# Mutating a minibinder against L-threonylcarbamoyladenylate synthase

The starting design is an 86-residue helical minibinder that lays its first two helices against L-threonylcarbamoyladenylate synthase from Bacillota. All structures and binding outcomes described here come from computation rather than measurement.

Target sequence: MYTVSVEKDAIEQVAKLVSDSRVVAFPTETVFGLGVKFGSYQALEALYDLKHRDRGKAISMMISKAEDIEKYAYVSEIAKKIITAFMPGMITIILKKRPEIDDYFTASLNTIGIRIPDDPFVLSLLDMTGPMLVTSANLSGEDSLVDDKAVMKVFNGKIPLIVKGESVSKRASTIVDLSKGKVEILRIGDISKEQIAEVIK

Starting binder: SEELRERLQDLFQEMTKVVSKDLKLFIAFMEALPGVDEIEKMGIEDPEEFYEKIAEKLREAFEKYAPDQPELANKFVELLKKVVLN

Helix 1 follows the target's N-terminal strand. Binder Phe12 rests on target Tyr2, binder Thr16 meets target Val4, and binder Gln13 hydrogen-bonds to the backbone of target Ser5. The backbone of binder Ser20 bonds to the target's own Gln13, which lies in a helix.

From helix 2, binder Leu23, Phe26 and Ile27 cover that target helix at Gln13, Lys16 and Leu17. Binder Met30 contacts target Val4 and Pro160, while binder Leu33, Val36 and Ile39 gather around target Met1 and Tyr2. This design is the current lead until a variant improves on it.

## 1. Variant Q13M

The mutation modeled here is Q13M, and it appears to impair binding severely. In helix 1, binder Gln13 lies against target Ser5 and hydrogen-bonds to its backbone. Methionine has similar reach but no amide, and the variant cannot be placed reliably on the target. This stretch of strand probably needs a polar partner.

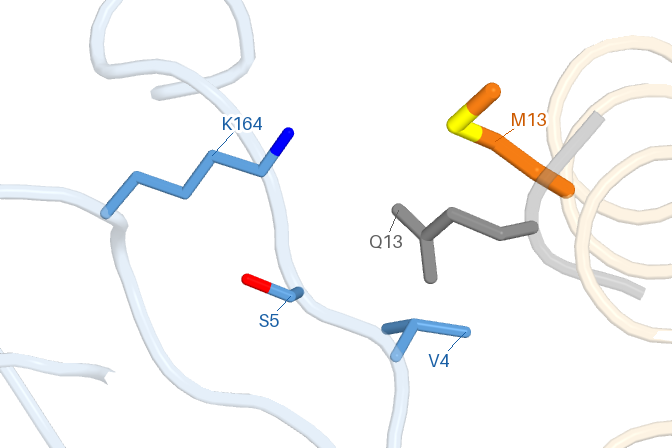
Q13M near target Val4, Ser5 and Lys164, with the old side chain in gray, the new one in orange and target residues in blue. These views use one predicted model apiece and draw its polar contacts as dashes; the text follows the consensus of the predictions, so the two can differ.

## 2. Variant F26Q

Relative to the current lead, F26Q is predicted to make a far poorer binder. The ring of binder Phe26, in helix 2, sits against target Gln13 and Leu161. With glutamine, no dependable binding arrangement emerges, suggesting that a flexible polar side chain cannot replace this broad nonpolar surface.

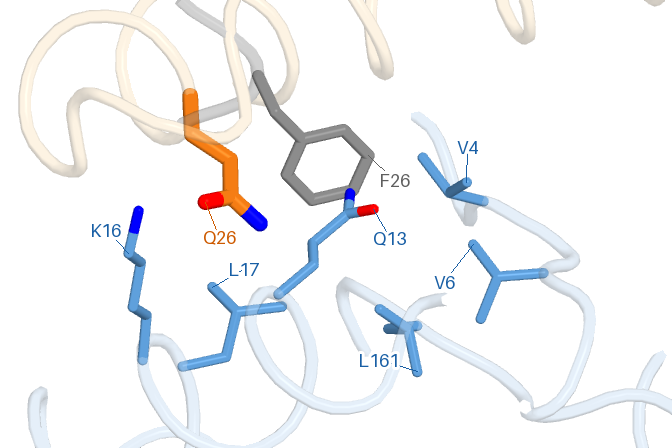
F26Q among target Val4, Val6, Gln13, Lys16, Leu17 and Leu161.

## 3. Variant L23F

In mutant L23F, predicted binding is greatly diminished. Binder Leu23, early in helix 2, leans on target Gln13 and Lys16. Phenylalanine keeps the position hydrophobic, yet the binder's placement becomes uncertain. The larger, rigid ring may fit poorly against the target helix.

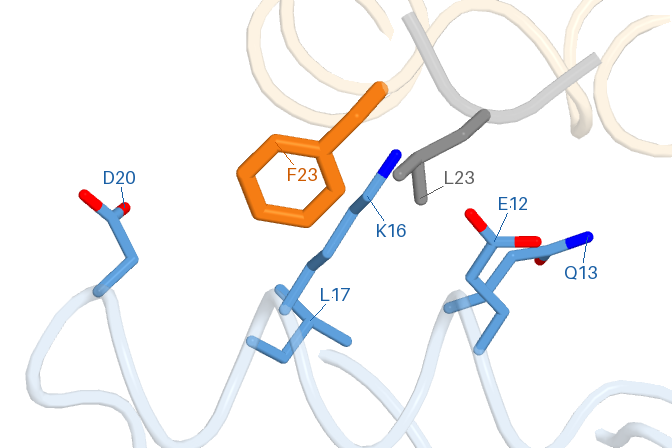
L23F beside target Glu12, Gln13, Lys16, Leu17 and Asp20.

## 4. Variant L8W

The computed binding outcome for L8W, compared with the current lead, is a large loss. Binder Leu8 in helix 1 only grazes target Tyr2, but with tryptophan there is no convincing docked structure. Excess bulk is a possible cause, although such a light original contact does little to explain the result.

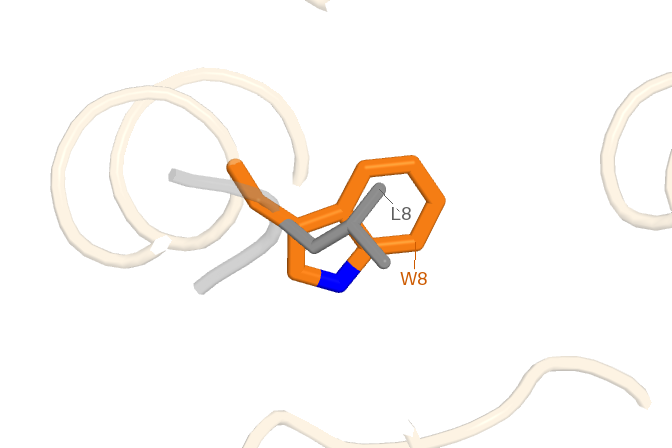
L8W, with no target residue near enough to be drawn.

## 5. Variant Q9I

The Q9I variant is predicted to engage the target far less strongly than the current lead does. Binder Gln9, in helix 1, just brushes target Tyr2, whereas Ile9 hydrogen-bonds to it through the binder's backbone.

The whole binder shifts, bringing its Met30 onto target Tyr2 and Thr3. Meanwhile, binder Leu23 leaves target Gln13, and binder Val36 leaves target Met1 and Gly157. The new contacts apparently fail to repay these losses.

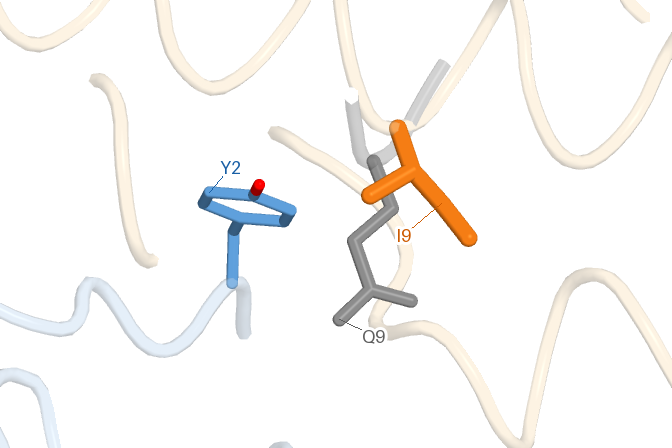
Q9I next to target Tyr2.

## 6. Variant D22F

With the current lead as the baseline, D22F sharply lowers predicted affinity. Binder Asp22 occupies the loop between helices 1 and 2 and hardly reaches target Gln13. The phenylalanine variant has no well-defined position on the target. The contacts do not explain why, though aspartate may help shape the turn.

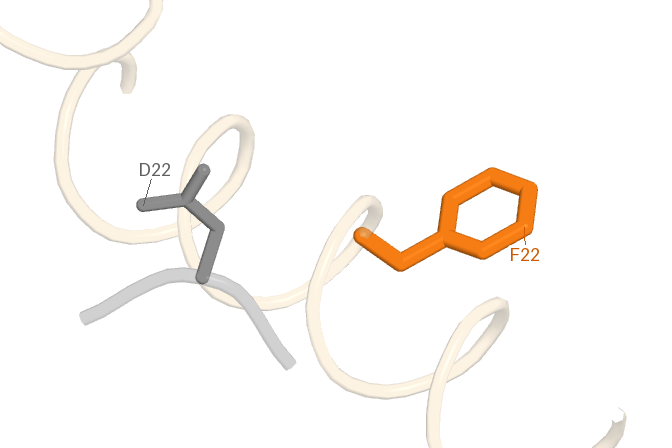
D22F laid onto the earlier design's pose, with no target residue close enough to show.

## 7. Variant F26L

Modeled next is F26L, which appears to weaken binding greatly. Binder Leu26 contacts target Val4 in place of Gln13 and Leu161. Binder Lys21 and Phe29 pick up contacts with target Gln13 and Tyr2, respectively, but hydrogen bonds to the backbones of target Ser5 and Met1 disappear.

Since both glutamine and leucine fare badly, position 26 seems to need the ring's size and shape as well as its hydrophobicity. The starting design remains the current lead.

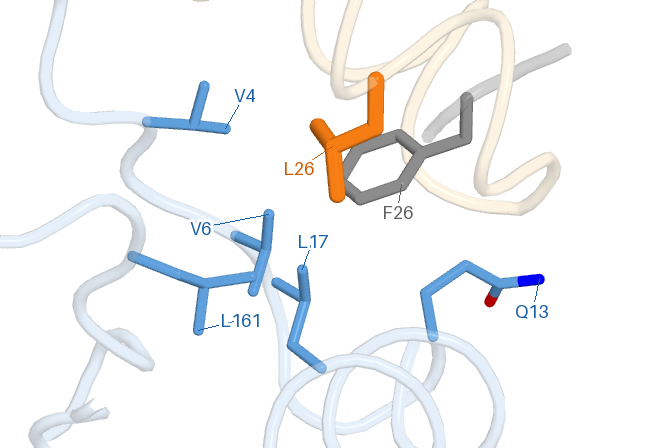
F26L among target Val4, Val6, Gln13, Leu17 and Leu161.

## 8. Variant I27T

Relative to the current lead, I27T is predicted to make a better binder. Binder Ile27 in helix 2 presses against target Lys16 and Leu17, while the smaller, more polar threonine only skims Lys16.

Elsewhere, binder Leu8 settles onto target Tyr2, and binder Gln9 bonds to the backbone of target Thr3. Binder Val36 trades its backbone hydrogen bond with target Met1 for packing. Less bulk on helix 2 may let helix 1 seat more closely. I27T is carried forward.

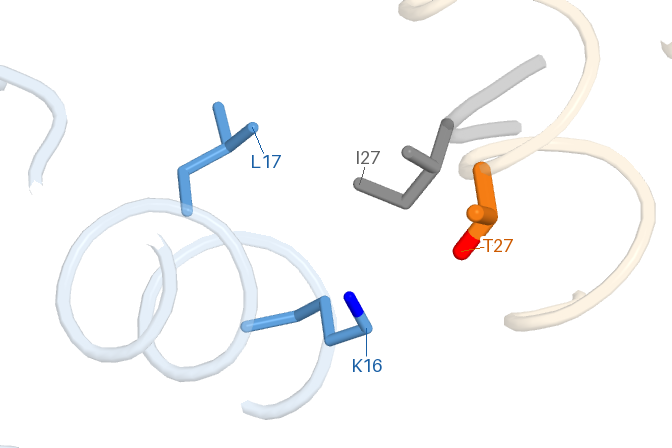
I27T facing target Lys16 and Leu17.

## 9. Variant V36G

In mutant V36G, predicted binding is essentially preserved. Binder Val36 in helix 2 contacts target Met1 and Gly157, and glycine keeps only a trace of that packing. The valine side chain therefore seems to contribute little. With no clear gain, the mutation is not kept.

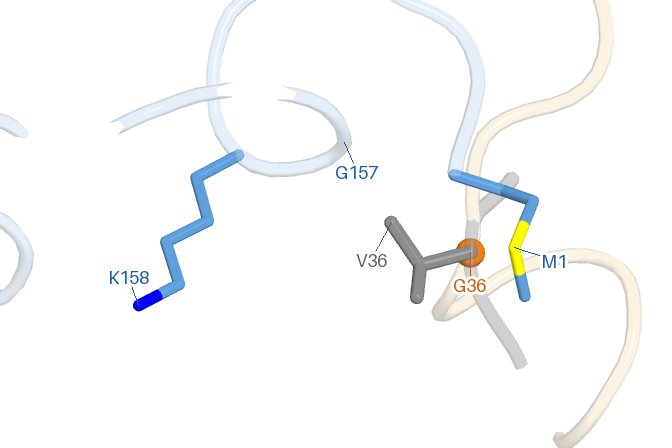
V36G near target Met1, Gly157 and Lys158.

## 10. Variant Q9L

The computed outcome for Q9L, set against the current lead, is a heavy loss of binding. Binder Leu9 still packs against target Tyr2 and bonds to it through the binder's backbone, but lacks glutamine's hydrogen bond to target Thr3. Binder Leu8 also slips off Tyr2, although binder Phe26 gains target Val4.

Position 9 appears to prefer a polar amide to a branched hydrocarbon. The Thr3 bond cannot be the whole explanation, because Q9I fares badly in a design that lacks it.

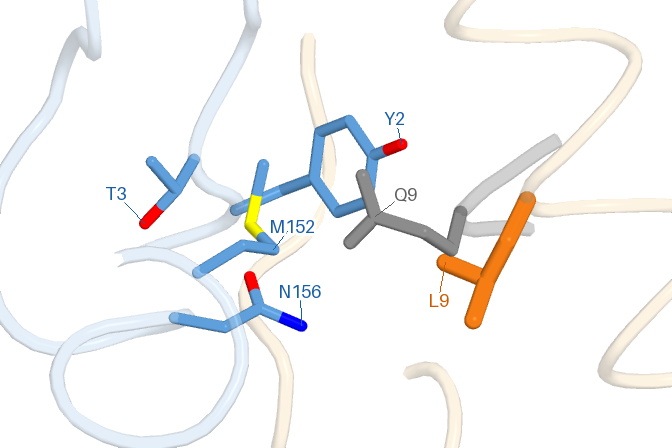
Q9L with target Tyr2, Thr3, Met152 and Asn156.

## 11. Variant P34E

The P34E variant is predicted to engage the target far more strongly than the current lead does. Binder Pro34 in helix 2 lightly touches target Met1 and Tyr2, and Glu34 makes only glancing contact with target Arg22. Binder Arg5 and Asp37 now hydrogen-bond to the backbone of target Met1, while binder Val36 releases target Met1 and Gly157.

Proline cannot donate a helical backbone hydrogen bond, so replacing it may let helix 2 adjust around the target's N terminus. Attraction to Arg22 could also help. P34E joins I27T in the current lead.

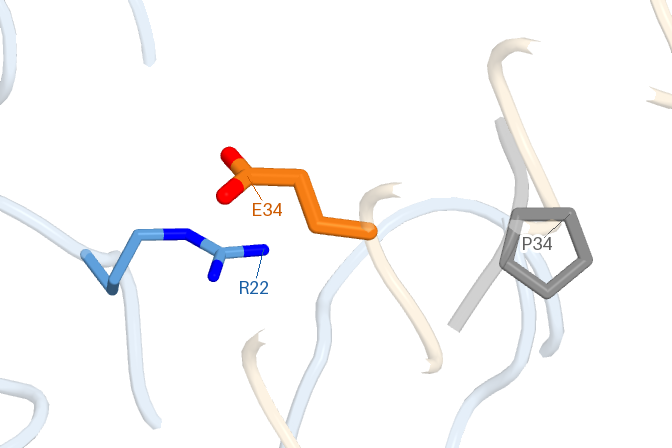
P34E near target Arg22, with the old binder laid onto the new pose.

## 12. Variant L80I

Taking the current lead as the baseline, L80I keeps predicted affinity about level. Binder position 80 lies in helix 4, where neither leucine nor isoleucine makes a lasting target contact. A conservative exchange away from the interface seems to matter little, and it is not retained.

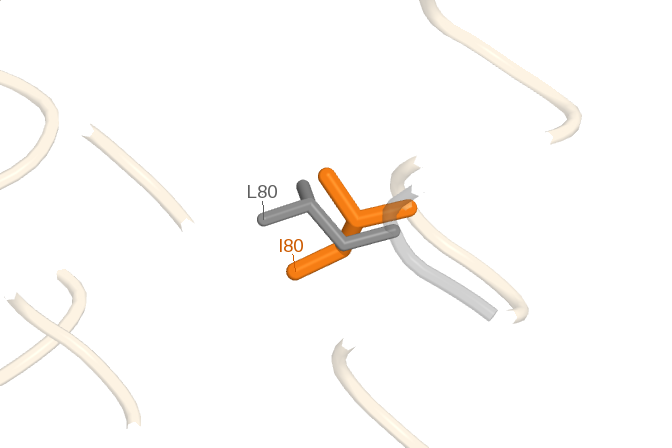
L80I, with no target residue within drawing range.

## 13. Variant L8E

This model carries L8E, which appears to impair binding. Binder Glu8 retains leucine's packing against target Tyr2 and adds a hydrogen bond to it, while binder Gln13 gains contact with target Val4. Drawing a carboxylate partly out of water may cost more than the new bond returns. Leu8 stays.

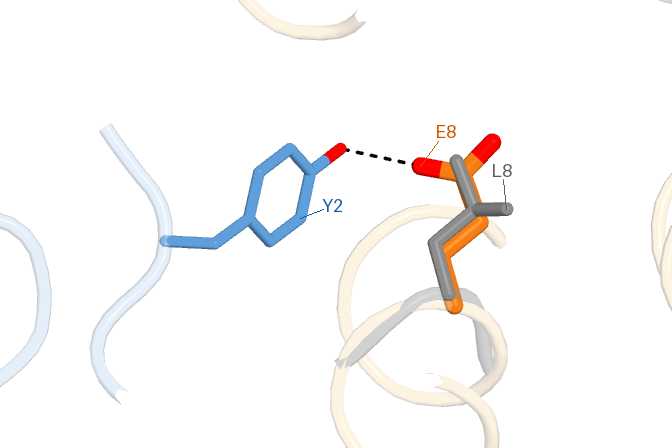
L8E against target Tyr2.

## 14. Variant L8D

Compared with the current lead, L8D is expected to make a much poorer binder. Unlike leucine, the short, charged aspartate holds no steady contact with target Tyr2. Binder Arg5 loses its bond to target Met1, and binder Gln9 lets go of target Tyr2 and Thr3. New packing by binder Phe12, Phe26 and Leu33 does not compensate.

Together, the tryptophan, glutamate and aspartate variants suggest that position 8 suits a medium-sized nonpolar side chain.

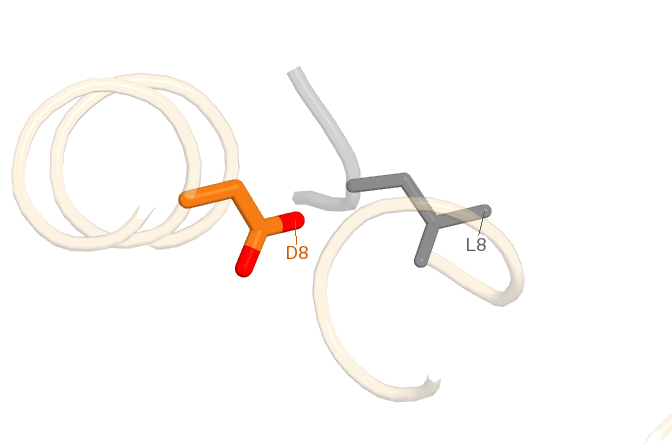
L8D, with the old binder laid onto the new pose and no target residue near enough to draw.

## 15. Variant R5H

In mutant R5H, computed binding is roughly preserved. Binder Arg5 in helix 1 lies against target Tyr2 and bonds to the backbone of target Met1. Histidine keeps the packing and hydrogen-bonds to Tyr2 instead. One polar contact seems to substitute for another, and the current lead keeps arginine.

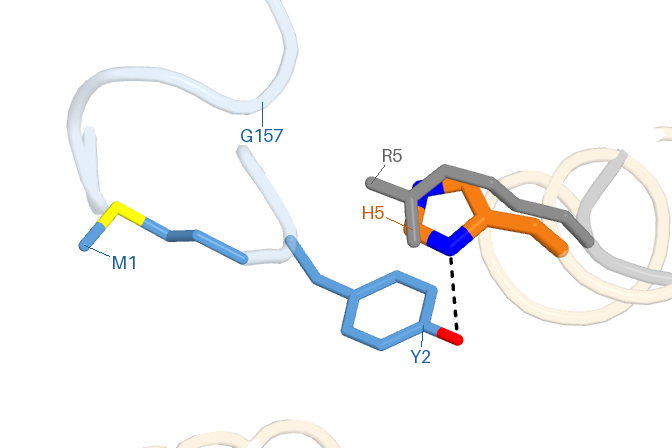
R5H beside target Met1, Tyr2 and Gly157.

## 16. Variant T16L

The predicted binding outcome for T16L, relative to the current lead, is a loss. Binder Thr16 in helix 1 rests on target Val4, and leucine extends that contact to target Val6. However, the packing of binder Gln13 moves from target Ser5 to Val4. The larger side chain may nudge the helix out of its preferred fit along the strand, and threonine is retained.

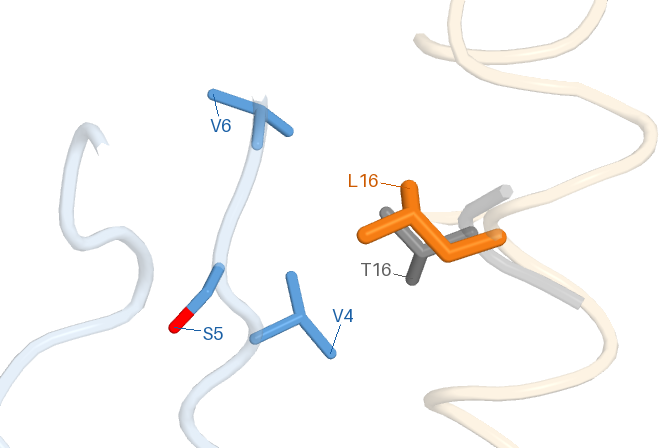
T16L over target Val4, Ser5 and Val6.

## 17. Variant S20R

The S20R variant is predicted to engage the target less strongly than the current lead does. At the end of helix 1, binder Arg20 preserves serine's backbone hydrogen bond to target Gln13 and adds a salt bridge to target Asp9. Binder Gln13 also gains target Val4.

These contacts do not account for the decline, though an exposed salt bridge often returns little for the cost of ordering a long side chain. The mutation is dropped.

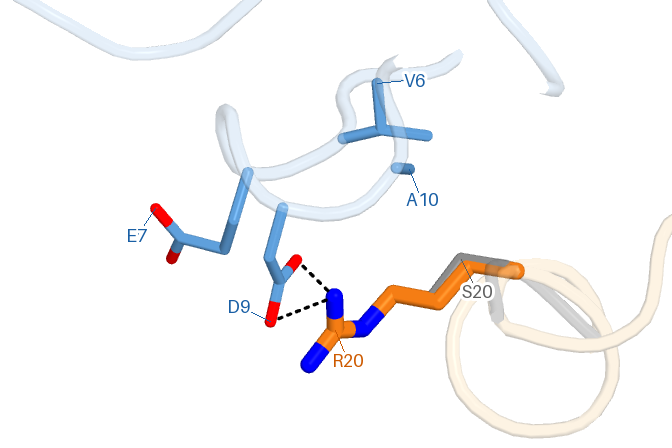
S20R near target Val6, Glu7, Asp9 and Ala10.

## 18. Variant E52Q

Against the current lead, E52Q keeps predicted affinity near baseline. Neither glutamate nor glutamine at this position in binder helix 3 contacts the target consistently. Binder Gln13 again picks up target Val4 without evident benefit. The charge seems dispensable, and the mutation is not adopted.

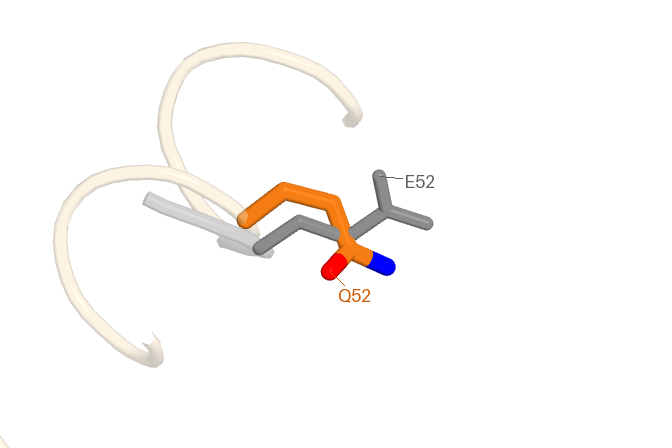
E52Q, with no target residue close enough to appear.

## What the target wants from a binder

The best design overall carries I27T and P34E. It is predicted to bind far better than the starting design, and its interface is modeled with confidence.

Final binder: SEELRERLQDLFQEMTKVVSKDLKLFTAFMEALEGVDEIEKMGIEDPEEFYEKIAEKLREAFEKYAPDQPELANKFVELLKKVVLN

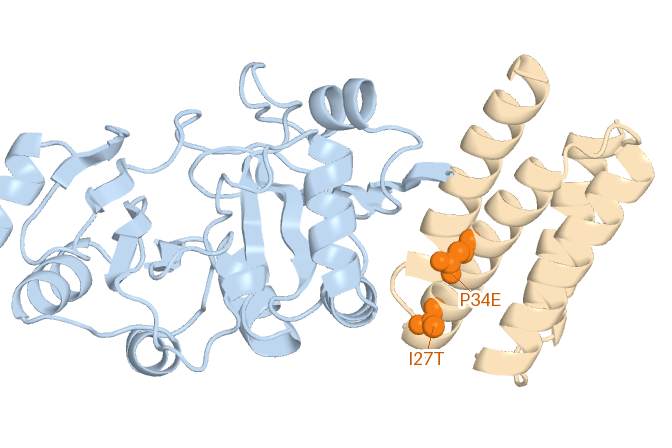
The final complex, with the target in pale blue, the binder in pale orange and the I27T and P34E side chains as orange spheres.

The predictions favor a binder that surrounds target Tyr2 and offers polar partners to the nearby backbone. Binder Arg5, Leu8, Gln9, Phe12, Val36 and Glu40 all contact that tyrosine. Binder Arg5 and Asp37 bond to the target backbone at Met1, while binder Gln9 and Gln13 do so at Thr3 and Ser5. Among the residues tried, helix 1 does best with leucine at 8, glutamine at 9 and 13, and compact threonine and serine at 16 and 20. Position 5 accepts arginine or histidine.

In the following loop, binder Lys21 forms a salt bridge with target Asp9. Helix 2 supplies nonpolar packing, with leucine favored at 23 and the aromatic ring at 26, while binder Met30 covers target Val4, Leu17 and Pro160. Threonine at 27 and glutamate in place of proline at 34 make little direct contact and seem to help by improving the fit elsewhere.

The predictions disfavor large aromatics at binder positions 8, 22 and 23, acidic residues at 8, hydrophobic replacements for the interface glutamines, longer side chains at 16 and 20, and removal of the ring at 26. An added contact is no guarantee of better predicted binding, so each mutation has to be judged by its effect on the whole interface.